Client: The target is a DUF6471 domain-containing protein from Gammaproteobacteria.

Target sequence: MNPDQNIKNRHSLSPYKLAITRYIRSSLALKGMKYEDLSMALDKKGICMTPENLRSKTHKGMFSADLFAVIVDVLELEDTALQEILKQVKNV

Starting binder: STLDEIREKVVRPFGEEAEKIVKEAIKNGASKEELELLRHFLKVVRNIVSEIIDAIEDEELRKRLKEKYGKKYNDLIRMVEEAINN

Predicted starting complex, target first:
């Protein structure tokens, strides 16, 4: 494991960023969606983002708030997102 | 715009959800440790919601939502802080 990558990952995995990362990953898995599917759904909403860029941002927890909002909308999770993220934060 | 509609569509349920979380925590007698975590969480959510609203292109909508949700999260944070201190 690359030490520089370890330091970067620890920085990007603060409790809230880690919770958001886990939430998005688990939500995609639950819905049977790959990043390619998410990329296509975002494109329909007018957001052009490659699957690789989405994968990288999700892994690092580096979403802009605006992008996060659109992802939540695409996944139809806006009614439960905060509750589930708080649950993840409590388990860290 | 389409994005403005999405931005508004997301921040409303976030606000309702945050309010429910705070009221239930206080009602159920959450510990000081749990309330401190919730206080921190609300500050994070307030920042996220503020950034979403700042992206809204329609100036009148942006100003109205900024005032509404700024007040909402500040009030929720105050409620939690009061619960921690009493």
């Amino acid at each position: 494991m690359n030490p520089d990558q370890n330091i970067k990952n620890r920085h990007s995995l603060s409790p809230y960023k880690l919770a958001i990362t886990r939430y998005i990953r688990s939500s995609l898995a639950l819905k049977g969606m790959k990043y390619e599917d998410l990329s296509m759904a975002l494109d329909k909403k007018g957001i052009c983002m490659t699957p690789e860029n989405l994968r990288s941002k999700t892994h690092k927890g580096m979403f802009s708030a605006d992008l996060f909002a659109v992802i939540v909308d695409v996944l139809e999770l806006e009614d439960t997102a905060l509750q589930e993220i708080l649950k993840q934060v409590k388990n860290v | 715009s389409t994005l403005d509609e999405i931005r508004e569509k997301v921040v409303r349920p976030f606000g309702e959800e945050a309010e429910k979380i705070v009221k239930e925590a206080i009602k159920n007698g959450a510990s000081k440790e749990e309330l401190e975590l919730l206080r921190h969480f609300l500050k994070v959510v307030r920042n996220i919601v503020s950034e979403i609203i700042d992206a809204i292109e329609d100036e009148e909508l942006r100003k109205r939502l900024k005032e509404k949700y700024g007040k909402k999260y500040n009030d929720l944070i105050r409620m939690v802080e009061e619960a921690i201190n009493n």

Consultant: All structures and outcomes here are computer predictions, not measurements.

Client: What does E17S do to the binder?

Consultant: The modelled interaction gets stronger. In the binder's first helix, E17 lies against target T80, L82 and Q83, hydrogen-bonding to the backbone of the last two. Serine still touches L82 and forms hydrogen bonds with Q83 and the D79 backbone. A short, uncharged side chain probably sits more easily beside this acidic loop. This becomes the current lead.

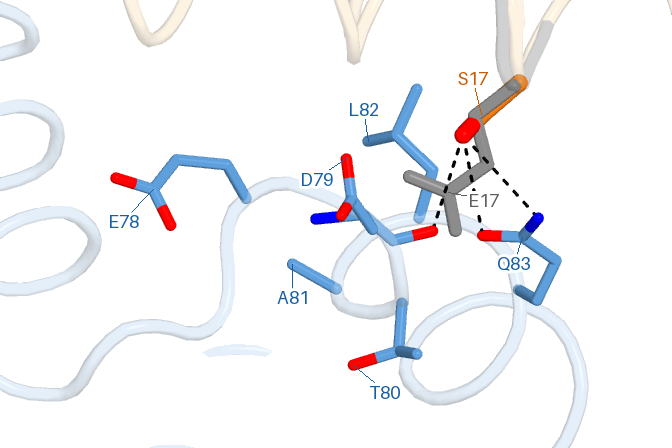
E17S near target D79, L82 and Q83, with the old side chain gray, the new one orange and target residues blue. These views use one predicted model apiece and draw its polar contacts as dashes; the description keeps to bonds found in a majority of the models.

Client: And F41V, in the second helix?

Consultant: It is predicted to be severely deleterious. F41 nestles among target Y16, L82, I85 and L86; with valine, the binder has no reliable placement. Valine is presumably too small for this hydrophobic patch.

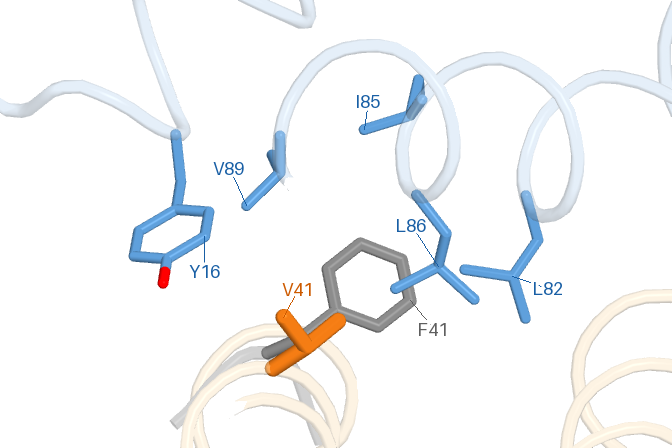
F41V beside target Y16, L82, I85 and L86.

Client: What about S17K+I52Y?

Consultant: The modelled interaction gets much weaker, and no dependable complex emerges. Lysine replaces the serine beside target D79 and Q83, while tyrosine replaces an isoleucine resting on target A65 and A69. Either could be responsible.

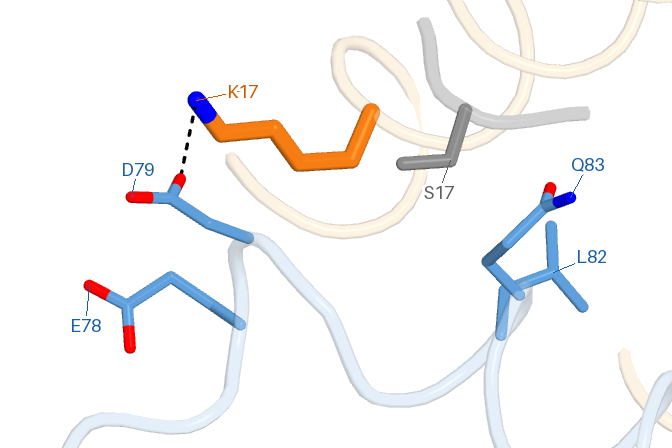
S17K near target E78, D79, L82 and Q83.

Client: How does R7M+I48M fare?

Consultant: The pair is predicted to be beneficial. Binder position 7 trades a salt bridge with target D66 for contact with D66 and A69, while M48 meets target F68 as isoleucine does. Flexible, nonpolar methionine may fit this surface better, though neither edit can be credited alone. Both join the current lead.

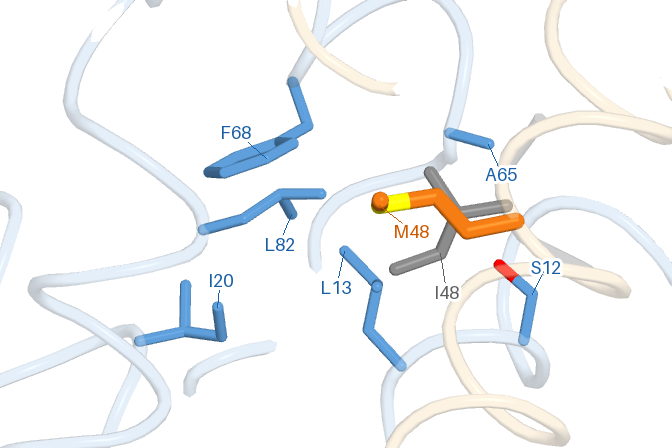
I48M with target L13, I20, A65 and F68.

Client: And E16A?

Consultant: The prediction is neutral. Neither side chain at binder position 16 keeps a lasting contact with the target, so the current lead stands.

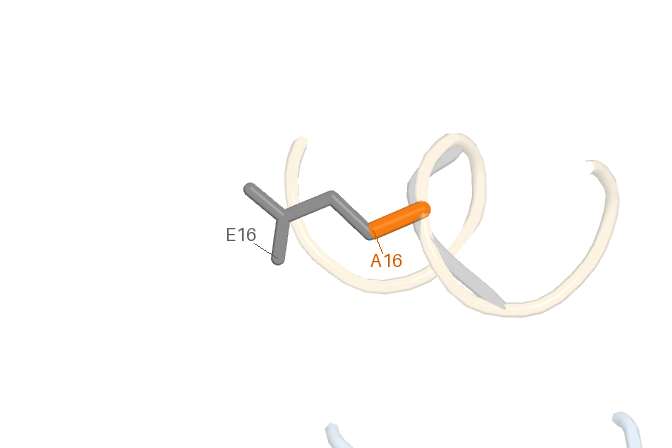
E16A, with no target residue close enough to draw.

Client: What happens with I6F+L37P?

Consultant: The modelled interaction weakens drastically, leaving the binder's position uncertain. In the current lead, I6 rests against target K45, V70 and D73, and L37 lies by the target's last helix. Phenylalanine may crowd the first site, or proline may distort the binder's second helix.

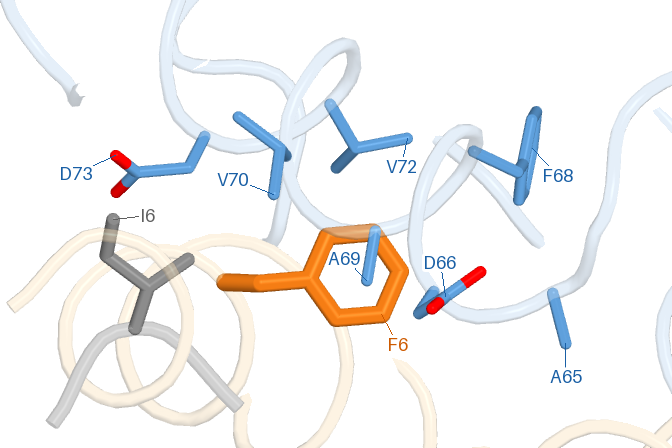
I6F laid onto the earlier design's pose, near target A69, V70 and D73.

Client: And P13A+V44F?

Consultant: Here the modelled interaction strengthens. A13 keeps proline's contact with target E78, and F44 extends beyond target Y16 to I20. Binder F14 also reaches E78, and H40 gains a backbone hydrogen bond with Y16, although M7 leaves A69 and S17 loses its hydrogen bonds. A more regular first helix or wider hydrophobic coverage could explain the gain. The current lead takes both edits.

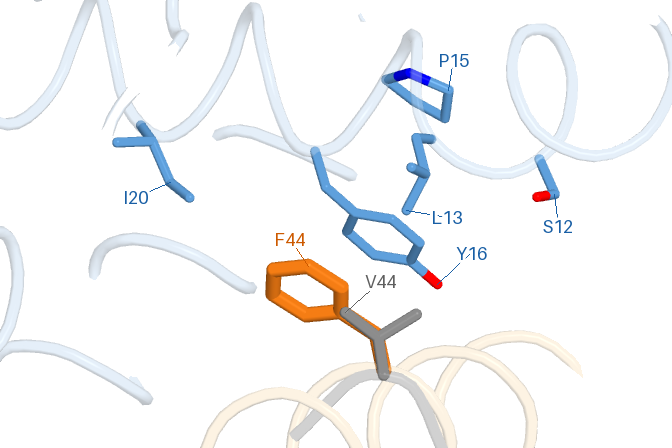
V44F beside target L13, Y16 and I20.

Client: What does S17I do?

Consultant: It is predicted to be neutral. Position 17 shifts from target L82 to D79, and binder H40 engages target Y16 further while F14 leaves E78. Serine stays, but its hydroxyl appears dispensable.

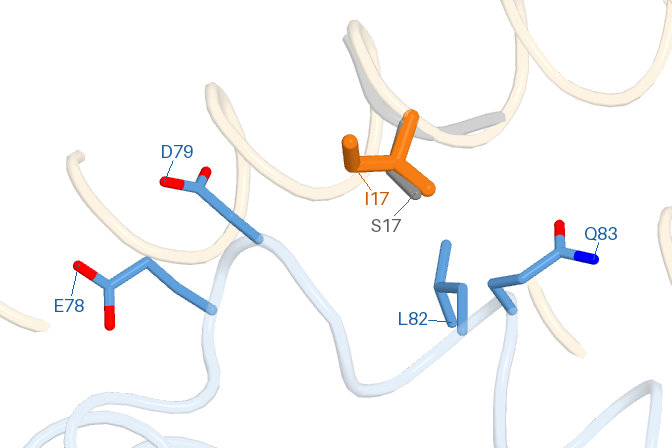
S17I near target D79, L82 and Q83.

Client: And E24S+E51Q?

Consultant: The modelled interaction hardly changes. Binder position 24 has no persistent partner either way, and Q51 touches target A65 just as glutamate does. Neither charge seems essential, and neither edit is kept.

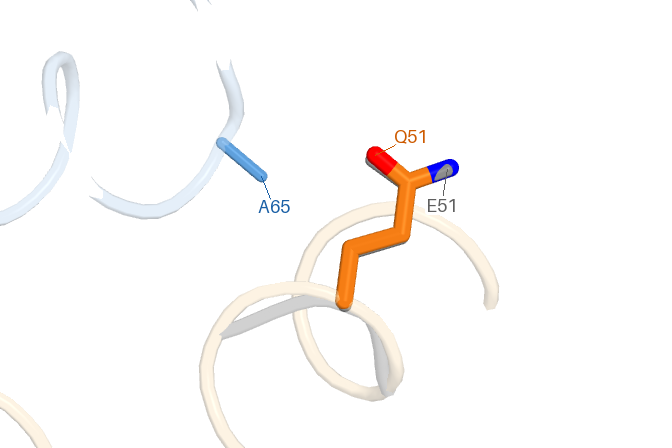
E51Q beside target A65.

Client: How about I21V+V45F?

Consultant: The predicted effect is neutral, so the current lead remains. Both binder positions still touch target L82, but the shorter V21 loses Q83. S17 regains its hydrogen bonds, while F14 leaves target E78 and L82. The changes may offset one another.

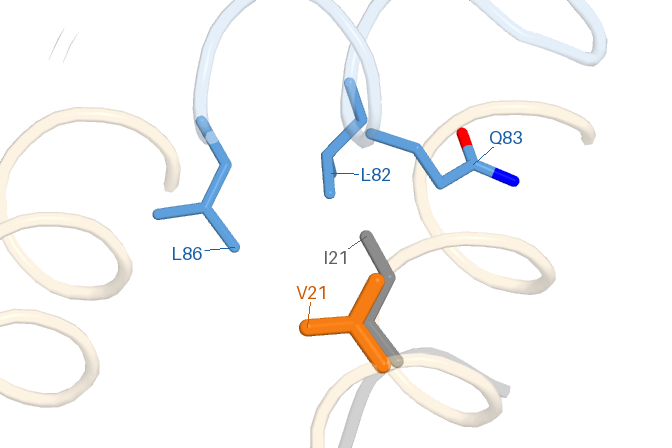
I21V near target L82, Q83 and L86.

Client: And L37F?

Consultant: The modelled interaction stays about level. Leucine touches target K90, whereas phenylalanine also covers L86 and V89, and binder S17 bonds to the D79 backbone. Extra contact alone does not guarantee a gain, and L37 stays.

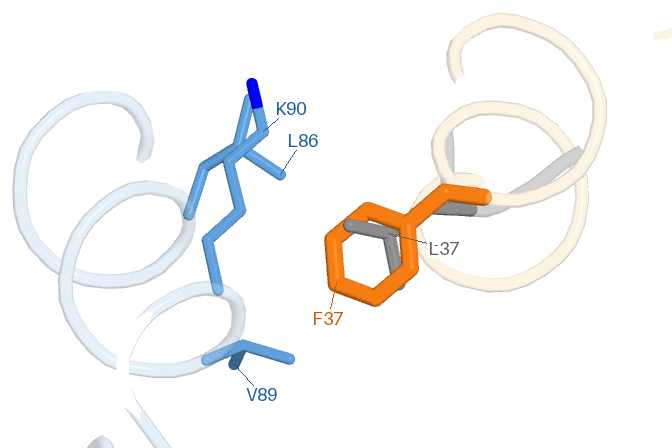
L37F against target L86, V89 and K90.

Client: What about F41L+E51T?

Consultant: Together they are predicted to be highly deleterious. L41 retains target Y16 and L86 but loses L82, I85 and the backbone hydrogen bond with Y16. T51 still touches target A65. Given F41V, losing the ring is the likelier cause, though threonine may contribute.

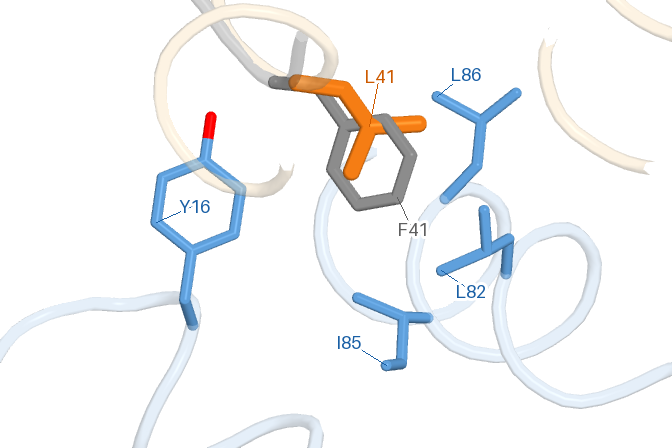
F41L among target Y16, L82, I85 and L86.

Client: And V10G+F44P?

Consultant: The modelled interaction gets far weaker, with no trustworthy arrangement of the two chains. The edits remove the side chains covering target A69 and the Y16 and I20 patch. Glycine and proline also tend to destabilize helices, so the binder's fold may suffer.

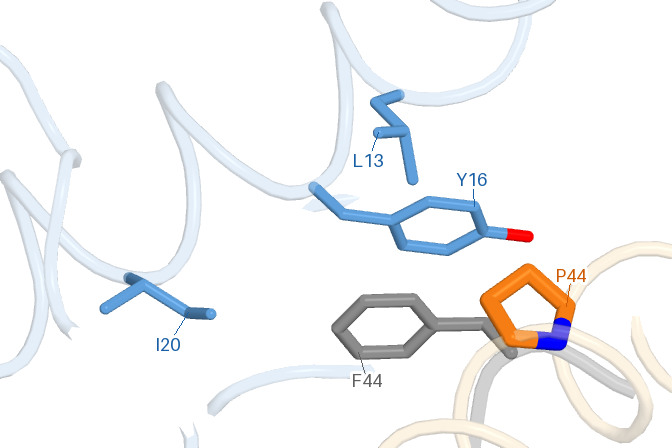
F44P laid onto the earlier design's pose, near target L13, Y16 and I20.

Client: What does V10A do?

Consultant: It comes out neutral in the prediction. Alanine only grazes target A69, where valine sits snugly. Binder K9 gains contact with target E78, and S17 bonds to the D79 backbone, while F14 loses A81. Valine stays, although its bulk seems optional.

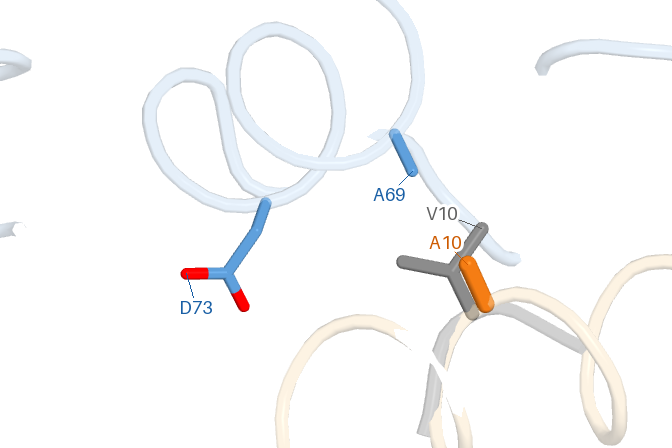
V10A near target A69 and D73.

Client: And S17M+A18Y?

Consultant: A large weakening of the modelled interaction follows. M17 adds target D79 to its L82 contact, and Y18 presses against L82, which alanine only brushes. Meanwhile binder I21 loses L82, F14 loses A81, and H40 loses its backbone bond with Y16. The added bulk may push established contacts apart.

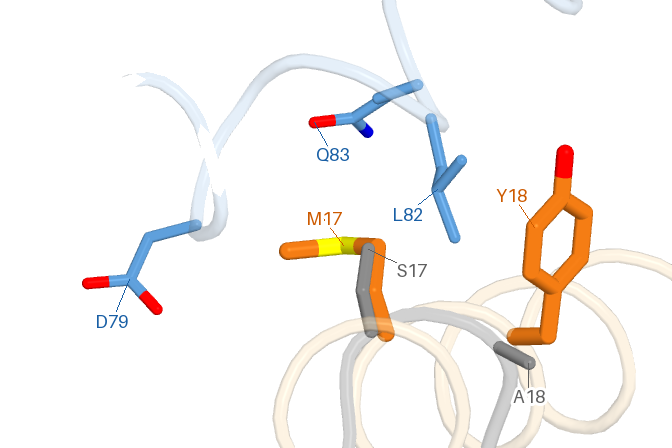
S17M+A18Y near target D79, L82 and Q83.

Client: How does L38D+F44V fare?

Consultant: It is predicted to be neutral. D38 swaps leucine's faint contact with target L86 for a salt bridge with K90, while V44 keeps Y16 but loses I20. Binder S17 regains its hydrogen bonds and I21 reaches L86, but F14 loses A81 and H40 its backbone bond. The salt bridge may compensate for the missing ring. Neither edit is kept.

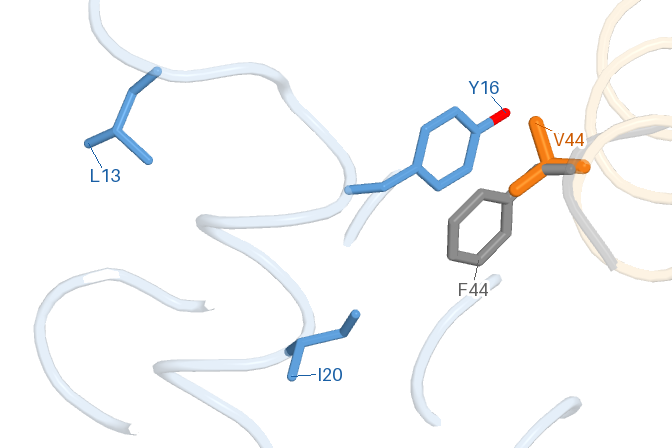
F44V beside target L13, Y16 and I20.

Client: And F41H+I52F?

Consultant: The modelled interaction is essentially unchanged, and so is the current lead. H41 hydrogen-bonds to target Y16 and touches L86 and V89, giving up L82 and I85. F52 adds target F68 to A65 and A69, while binder F14 loses V72 and E78. Histidine's flat ring may succeed where valine and leucine fall short, or F52 may cover a loss.

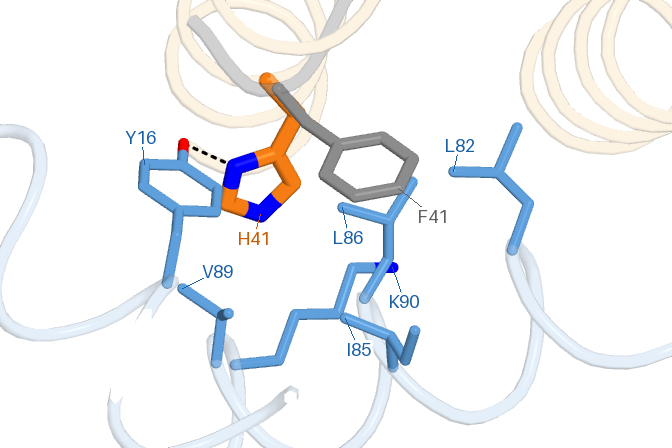
F41H among target Y16, L82, I85, L86 and V89.

Client: Which design is best overall?

Consultant: The one carrying R7M+P13A+E17S+V44F+I48M. It is predicted to bind far better than the start, with a confidently modelled interface.

Final binder: STLDEIMEKVVRAFGESAEKIVKEAIKNGASKEELELLRHFLKFVRNMVSEIIDAIEDEELRKRLKEKYGKKYNDLIRMVEEAINN

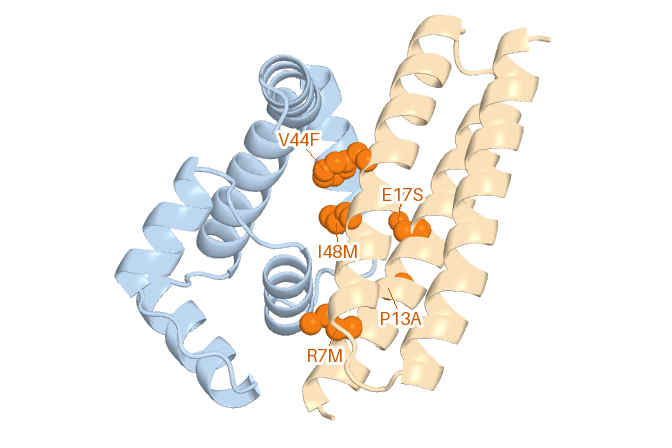
The final complex, with the target pale blue, the binder pale orange and side chains that differ from the start as orange spheres.

Client: What does this target want from a binder?

Consultant: The predictions favor two helices presenting a largely hydrophobic face. The clearest requirement is at binder position 41, where an aromatic ring suits target Y16, L82, I85 and L86. Binder F14, never varied, spans target F68, V72, A81 and L82, while I21 and V45 also cover L82 and I52 covers A65 and A69. At the edge, binder K9 forms salt bridges with target D73 and E78.

Binder M7 with M48, and A13 with F44, are favored as pairs. Position 17 does well with serine or isoleucine; the longer glutamate does worse, and lysine and methionine appear only in strongly deleterious pairs. Positions 10, 16, 24 and 37 accept some substitutions without predicted gain.

The predictions argue against valine and probably leucine at 41, against enlarging 17 and 18 together, and, more tentatively, against introducing proline or glycine into the contacting helices.